A phenylalanine sits in a loop of the target, a DUF3221 domain-containing protein from Oscillospiraceae, just ahead of a long, proline-rich tail. The starting nanobody gathers aromatic side chains around that ring, while its CDR3 reaches along the tail.

Target sequence: MIMHAAVLDVQWGRLLVLDRETRQRVVVHTPAANRFQPGDLVRIWYNGVMTNSIPPQISAQRIELIPAVFPPTVLPPVVRPPFGCRGCRPPRRR

Starting nanobody: QVQLVESGGGLVQAGGSLRLSCAASGLTSSTYYMAWFRRAPGKEREFVAAINWSGGRTYYADSVKGRFTISRDHAKNTVSLQMNSLRPEDTAVYYCAAFAIVEDRRTGLWYWYVYWGQGTRVTVSA

Computed backbone of the complex, before any changes:
């Protein structure tokens, strides 16, 4: 299975990513985590298995940096919230 | 609130140089890219350059590669565009943009959102 995501945070042996399709955070286990930086756009191959945790976790079989081409075919689609940005805030810390 | 203010626009002859600056306020840890776009009269807004705010990786439109350089300064919360070898077709209003993740607190869903500056005019005379 293939996930398209944005890297939110880089930790030892893992990435926190935003799944483009589901708009949900996912923890991605990979020994290659240190090759990436926050904001990177990535394609992730995995076996389709997710944990039931919050956020769900996967093990990456392969991760590739998506070559950045602007405008937005490389960024996840810019989707405005239904009410513009008036109700939007920075993500809560948890 | 994220606010972006561009400066450094003006009139310059072809072959000349200008440096644009964008002062940002209200940036959050979820602001991942800063960018420059431009709009020429009668045309749509087009991408010029972007920089990953954290790691500094840069991106350029083909039409400006080798002539324009984007850079950032974390201490001053600014992004700059050095424009060299300017051509009349570079004439446009130049806009600073910030690409961030925001949360809709009603749904808990996360979105990419783009904040825009008001623009600075660049005119390149033949």
């Amino acid at each position: 299975m293939i996930m398209h995501a944005a890297v939110l945070d880089v930790q030892w042996g893992r990435l926190l990513v935003l799944d483009r399709e589901t708009r949900q955070r996912v923890v991605v286990h990979t020994p290659a985590a240190n090759r990436f930086q926050p904001g990177d756009l990535v394609r992730i191959w995995y076996n389709g298995v997710m944990t039931n945790s919050i956020p769900p976790q996967i093990s990456a079989q392969r991760i590739e940096l998506i070559p950045a081409v602007f405008p937005p075919t490389v960024l996840p689609p810019v989707v405005r919230p239904p009410f513009g940005c008036r109700g939007c805030r920075p993500p809560r810390r948890r | 609130q994220v606010q972006l203010v561009e400066s450094g626009g003006g009139l310059v002859q072809a072959g000349g140089s200008l440096r644009l600056s964008c002062a940002a306020s209200g940036l959050t840890s979820s602001t991942y890219y800063m960018a420059w776009f431009r709009r020429a009269p009668g045309k749509e807004r087009e991408f010029v350059a972007a920089i990953n705010w954290s790691g500094g990786r840069t991106y350029y439109a083909d039409s400006v590669k080798g002539r324009f350089t984007i850079s950032r300064d974390h201490a001053k919360n600014t992004v700059s565009l050095q424009m060299n070898s300017l051509r009349p077709e570079d004439t446009a209003v130049y806009y600073c943009a910030a690409f961030a993740i925001v949360e809709d607190r009603r749904t808990g869903l996360w979105y990419w959102y783009v904040y825009w500056g008001q623009g600075t005019r660049v005119t390149v005379s033949a």

All structures and outcomes here are computed rather than measured, so real binding may differ. Residues are numbered sequentially along each chain, not by an antibody scheme. Every mutation is made in the working design, the best binder so far.

## Variant 1: N52K and E103Q

Together, N52K in CDR2 and E103Q in CDR3 are predicted to help binding greatly. Like the asparagine, lysine hydrogen-bonds to the backbone of target P38, but it also hydrogen-bonds to Q37, touches G39 and forms a salt bridge with D40. Position 103 gives up a backbone hydrogen bond with target R89 and only grazes P82, F83 and C85.

The nanobody shifts, and its CDR1 leaves target P90 and P91. The new charge pair plausibly contributes, though the mutations share the credit. Both carry forward.

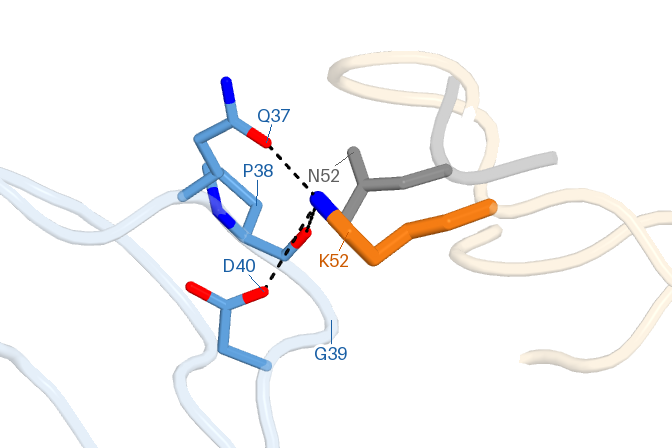
N52K beside target Q37, P38, G39 and D40, with the old side chain gray, the new one orange and target residues blue. The close-ups each come from a single predicted structure, whose polar contacts are dashed; the text follows the consensus of the predictions, so the two can differ.

## Variant 2: D104T and Y113L

In the model, D104T with Y113L makes a far poorer binder. Binder D104 lies against target P82 and F83 and hydrogen-bonds to the F83 backbone, whereas threonine finds no lasting contact. Further along CDR3, leucine keeps target P81 and adds R80, but loses tyrosine's contact with C88 and its hydrogen bond to the R89 backbone. The pose shifts, perhaps because both changes loosen the hold on the tail.

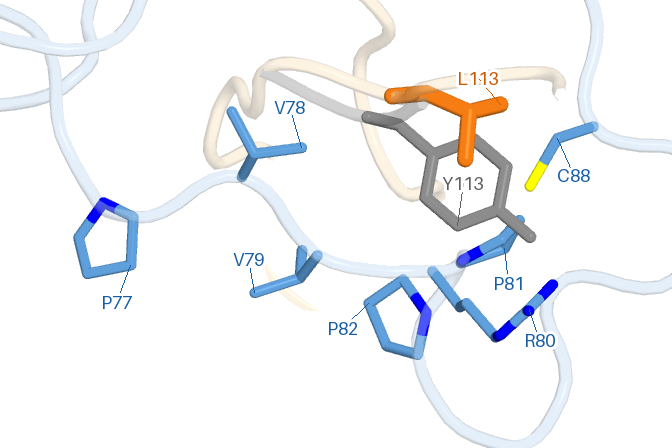
Y113L with target R80, P81 and C88.

## Variant 3: V114A

Compared with the working design, V114A is predicted to bind better. Valine and alanine both rest against target P77, so the contacts don't explain the gain. The smaller side chain may simply fit more comfortably at this end of CDR3. Alanine joins the working design.

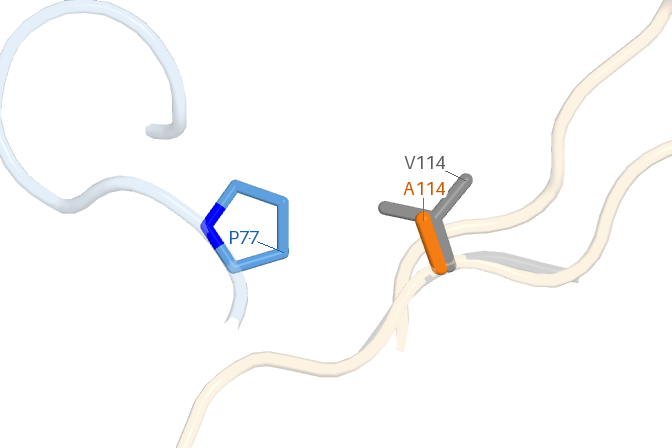
V114A beside target P77.

## Variant 4: K52Y and Y113K

Pairing K52Y with Y113K is expected to hinder binding severely. The model cannot place this nanobody reliably, so its new contacts are unknown. Tyrosine lacks the charge that paired with target D40, and lysine at 113 removes the ring lying against target P81 and C88. Either could be costly.

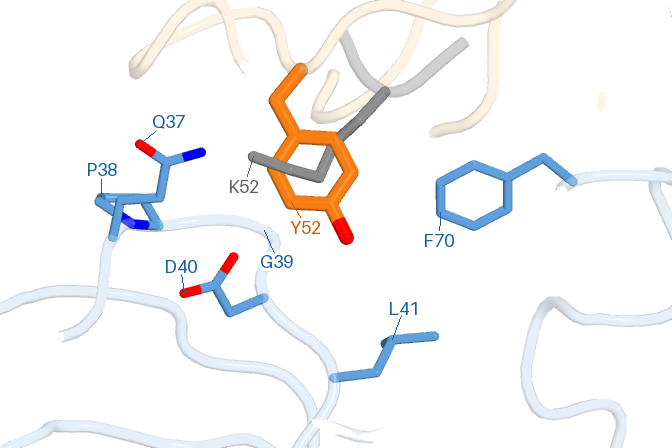
K52Y with target Q37, G39 and D40.

## Variant 5: A114M

A114M makes the nanobody a much poorer binder in the prediction. Alanine touches target P77, but the longer methionine has no consistent partner. Contacts rearrange elsewhere too: binder Y33, Y59 and F99 lose target P71, V69 and P72 respectively, while others form. This suggests the extra bulk disturbs the surrounding fit.

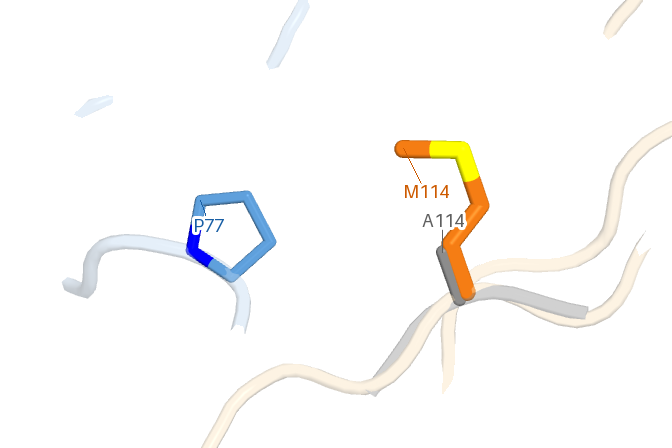
A114M beside target P77.

## Variant 6: Y59D and L109I

With Y59D and L109I, computed binding is far worse, and no dependable pose emerges. In the working design, CDR2's Y59 covers target A68, V69 and F70, a nonpolar patch that probably suits a short, charged aspartate poorly. CDR3's L109 leans on target R23, and isoleucine's different branching may also matter.

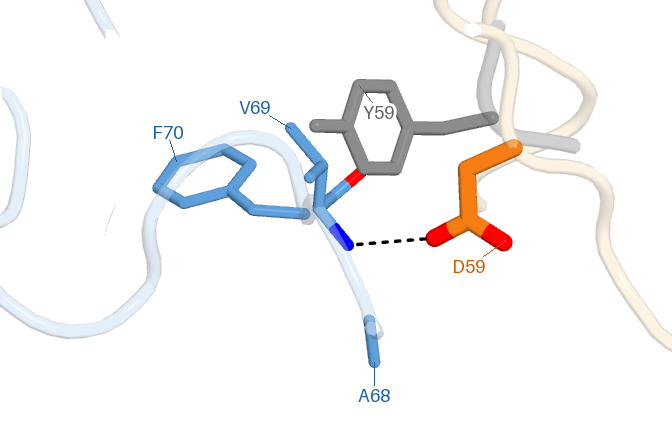
Y59D with target A68, V69 and F70.

## Variant 7: K52G

On its own, K52G is predicted to hinder binding greatly. Glycine loses lysine's hydrogen bond to target Q37, its contact with G39 and its salt bridge with D40. Binder R57 pairs with target D40 instead, but apparently cannot make up the loss. This single mutation is the clearest evidence that the lysine matters.

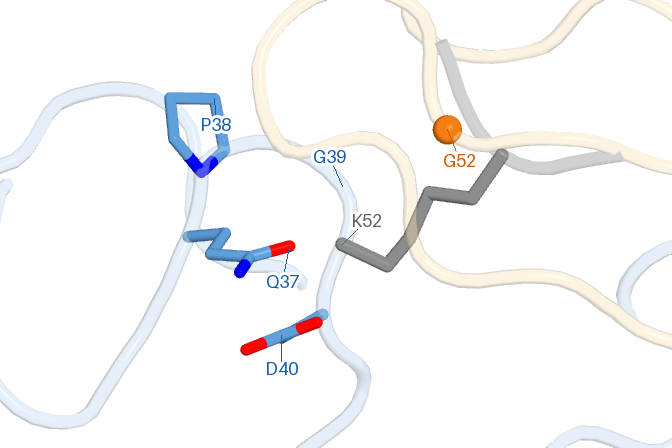
K52G with target Q37, P38, G39 and D40.

## Variant 8: F99H and V102L

Two CDR3 mutations, F99H and V102L, give a far poorer modelled binder. Histidine keeps target F70 but loses P72 and P77, prolines that likely prefer phenylalanine's larger, less polar face. Leucine stays on target C88 but trades valine's P82 and C85 for R89 and P90. The pose shifts, and neither mutation can be blamed alone.

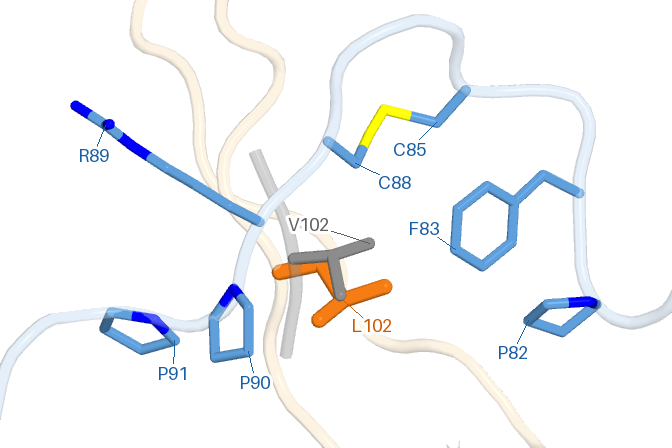
V102L with target P82, C85, C88, R89 and P90.

## Variant 9: A35S

Set against the working design, A35S is predicted to bind worse. This CDR1 alanine only brushes target F70, and serine makes no persistent contact. So small a change explains little, though a hydroxyl may be unwelcome near that ring.

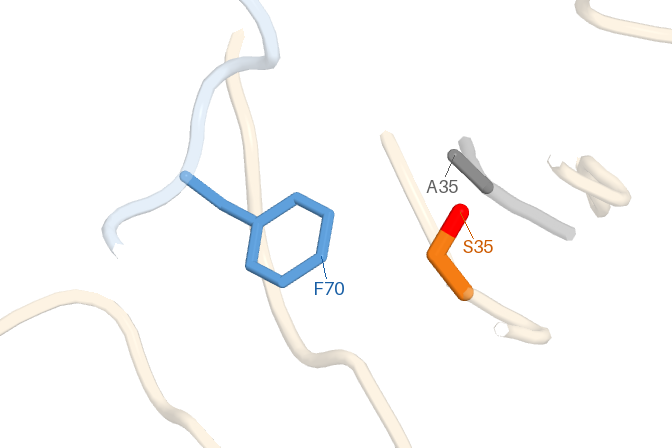
A35S near target F70.

## Variant 10: D104Y

D104Y is expected to hinder binding sharply. Tyrosine settles on target C85 and C88, giving up aspartate's contacts with P82 and F83, including the hydrogen bond. The nanobody shifts, and its F99 loses target P72 and P77. A large ring seems a poor substitute for aspartate's short polar link to the backbone.

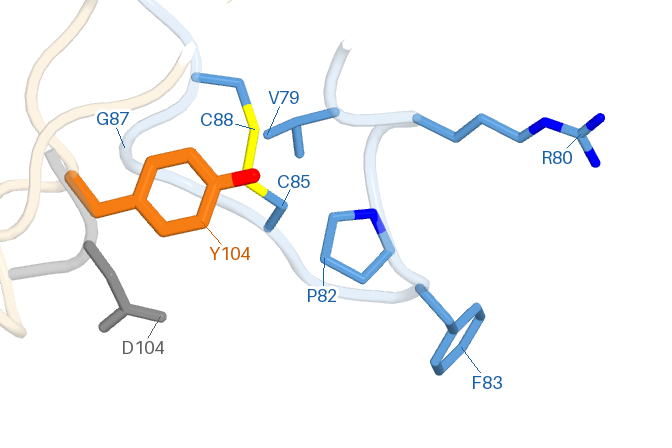
D104Y with target P82, F83, C85 and C88.

## Variant 11: G55S and A114S

G55S with A114S makes a much poorer predicted binder, with no trustworthy pose. Binder G55 has only a glancing contact with target Q37, but glycine may allow a CDR2 turn that serine strains. At 114, serine brings a hydroxyl to a nonpolar contact with target P77. The two effects cannot be separated.

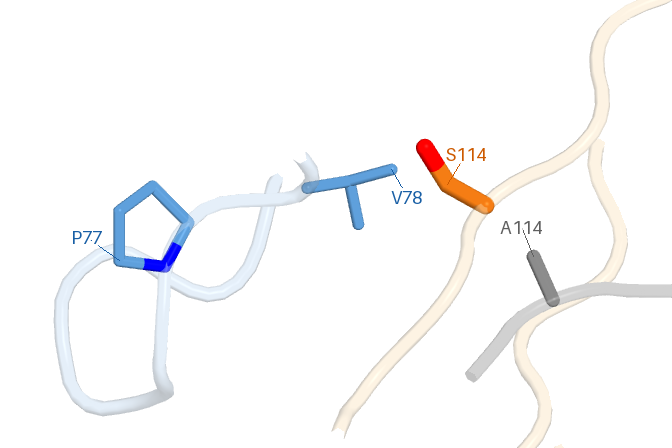
A114S with target P77 and V78.

## Variant 12: Y59K and W110D

The variant carrying Y59K and W110D has far worse computed binding, and its placement is uncertain. Both mutations swap an aromatic ring for a charge. Binder Y59 normally covers the patch around target F70, while CDR3's W110 lies across target strand residues L18 and R25 and pairs backbones with R23. Aspartate might seem suited to those arginines, but it cannot supply tryptophan's broad surface.

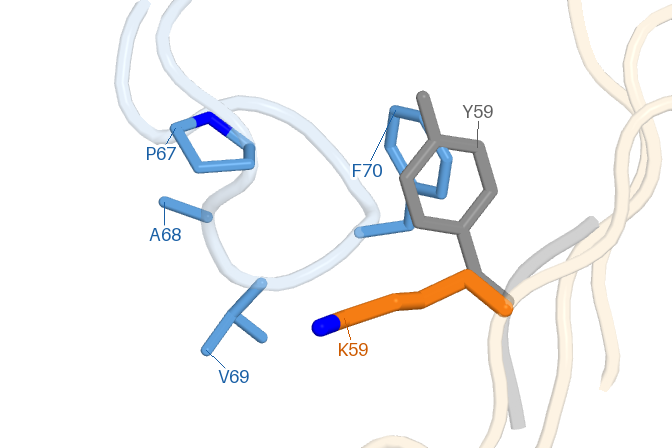
Y59K with target A68, V69 and F70.

## Variant 13: Y59L and W112L

Combining Y59L and W112L is predicted to hinder binding greatly, again leaving no reliable pose. CDR3's W112 normally nestles against target P71, L75 and P77, with a backbone hydrogen bond to V78. Leucine is still hydrophobic, so ring size or shape probably matters at one or both positions.

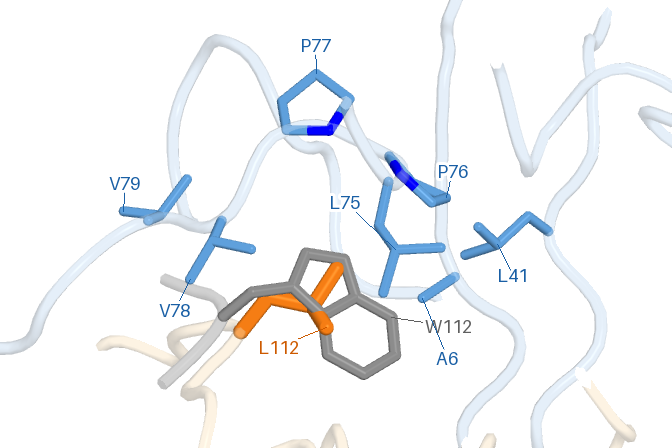
W112L with target L75, P77 and V78.

## Variant 14: S54D

S54D makes the nanobody a poorer binder in the model. This CDR2 serine sits against target P38, whereas aspartate only skims Q37 and P38. A carboxylate is costly to pull out of water, and it appears to find no positive partner here.

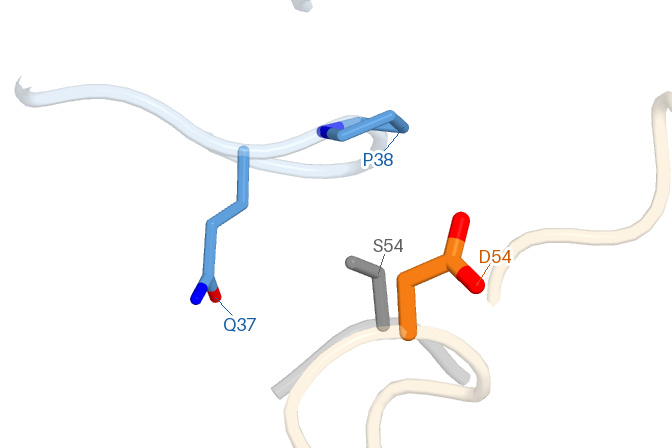
S54D with target Q37 and P38.

## Variant 15: A114I

Next to the working design, A114I is predicted to bind worse. Isoleucine still touches target P77, but the binder loses the same contacts with target V69, P71 and P72 as it did with methionine. Valine, isoleucine and methionine all trail alanine, which suggests that space is limited.

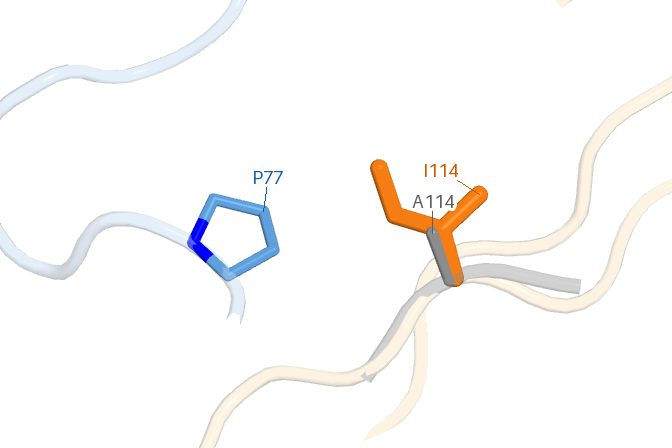
A114I beside target P77.

## Variant 16: S54G

S54G is expected to hinder binding severely. Glycine loses serine's contact with target P38 and gains nothing in return. That alone hardly explains so large a drop, and added flexibility in CDR2 may contribute.

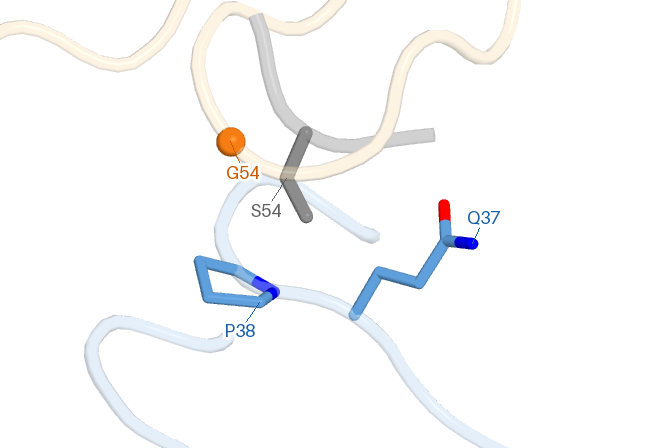
S54G with target Q37 and P38.

## What this target wants

The best design is variant 3, which carries N52K, E103Q and V114A. It is predicted to bind far better than the start, with moderate confidence in the modelled interface.

Final sequence: QVQLVESGGGLVQAGGSLRLSCAASGLTSSTYYMAWFRRAPGKEREFVAAIKWSGGRTYYADSVKGRFTISRDHAKNTVSLQMNSLRPEDTAVYYCAAFAIVQDRRTGLWYWYAYWGQGTRVTVSA

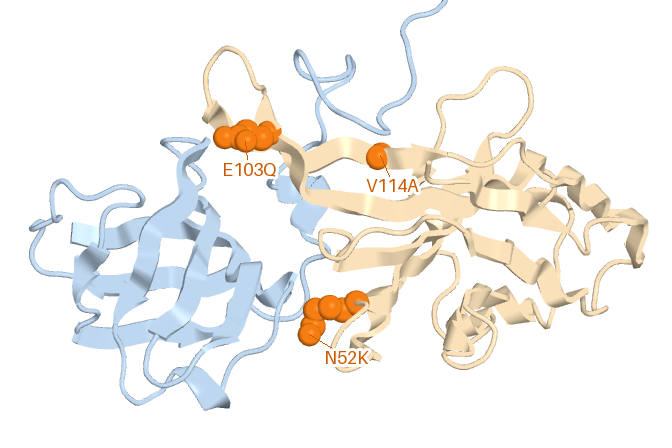
The whole final complex, with the target pale blue, the binder pale orange and the side chains changed by N52K, E103Q and V114A as orange spheres.

In CDR2, the predictions favor lysine at 52 to reach target Q37 and D40, and serine at 54 against target P38. Around target F70 and the nearby prolines, they favor a cradle of aromatic rings, supplied by binder Y33, F47, Y59, F99 and W112, with alanine rather than serine at 35. Binder W110 covers target L18 and R25, and binder Y113 holds the tail. Those rings that were mutated changed only alongside another residue, so their individual importance is less certain.

Along the tail, the predictions also favor aspartate at binder position 104 for the backbone of target F83, and a small alanine at 114 beside target P77. They argue against bulk at 114, tyrosine at 104, glycine at 52 or 54, aspartate at 54, and trading the interface's aromatic rings for charged or smaller side chains.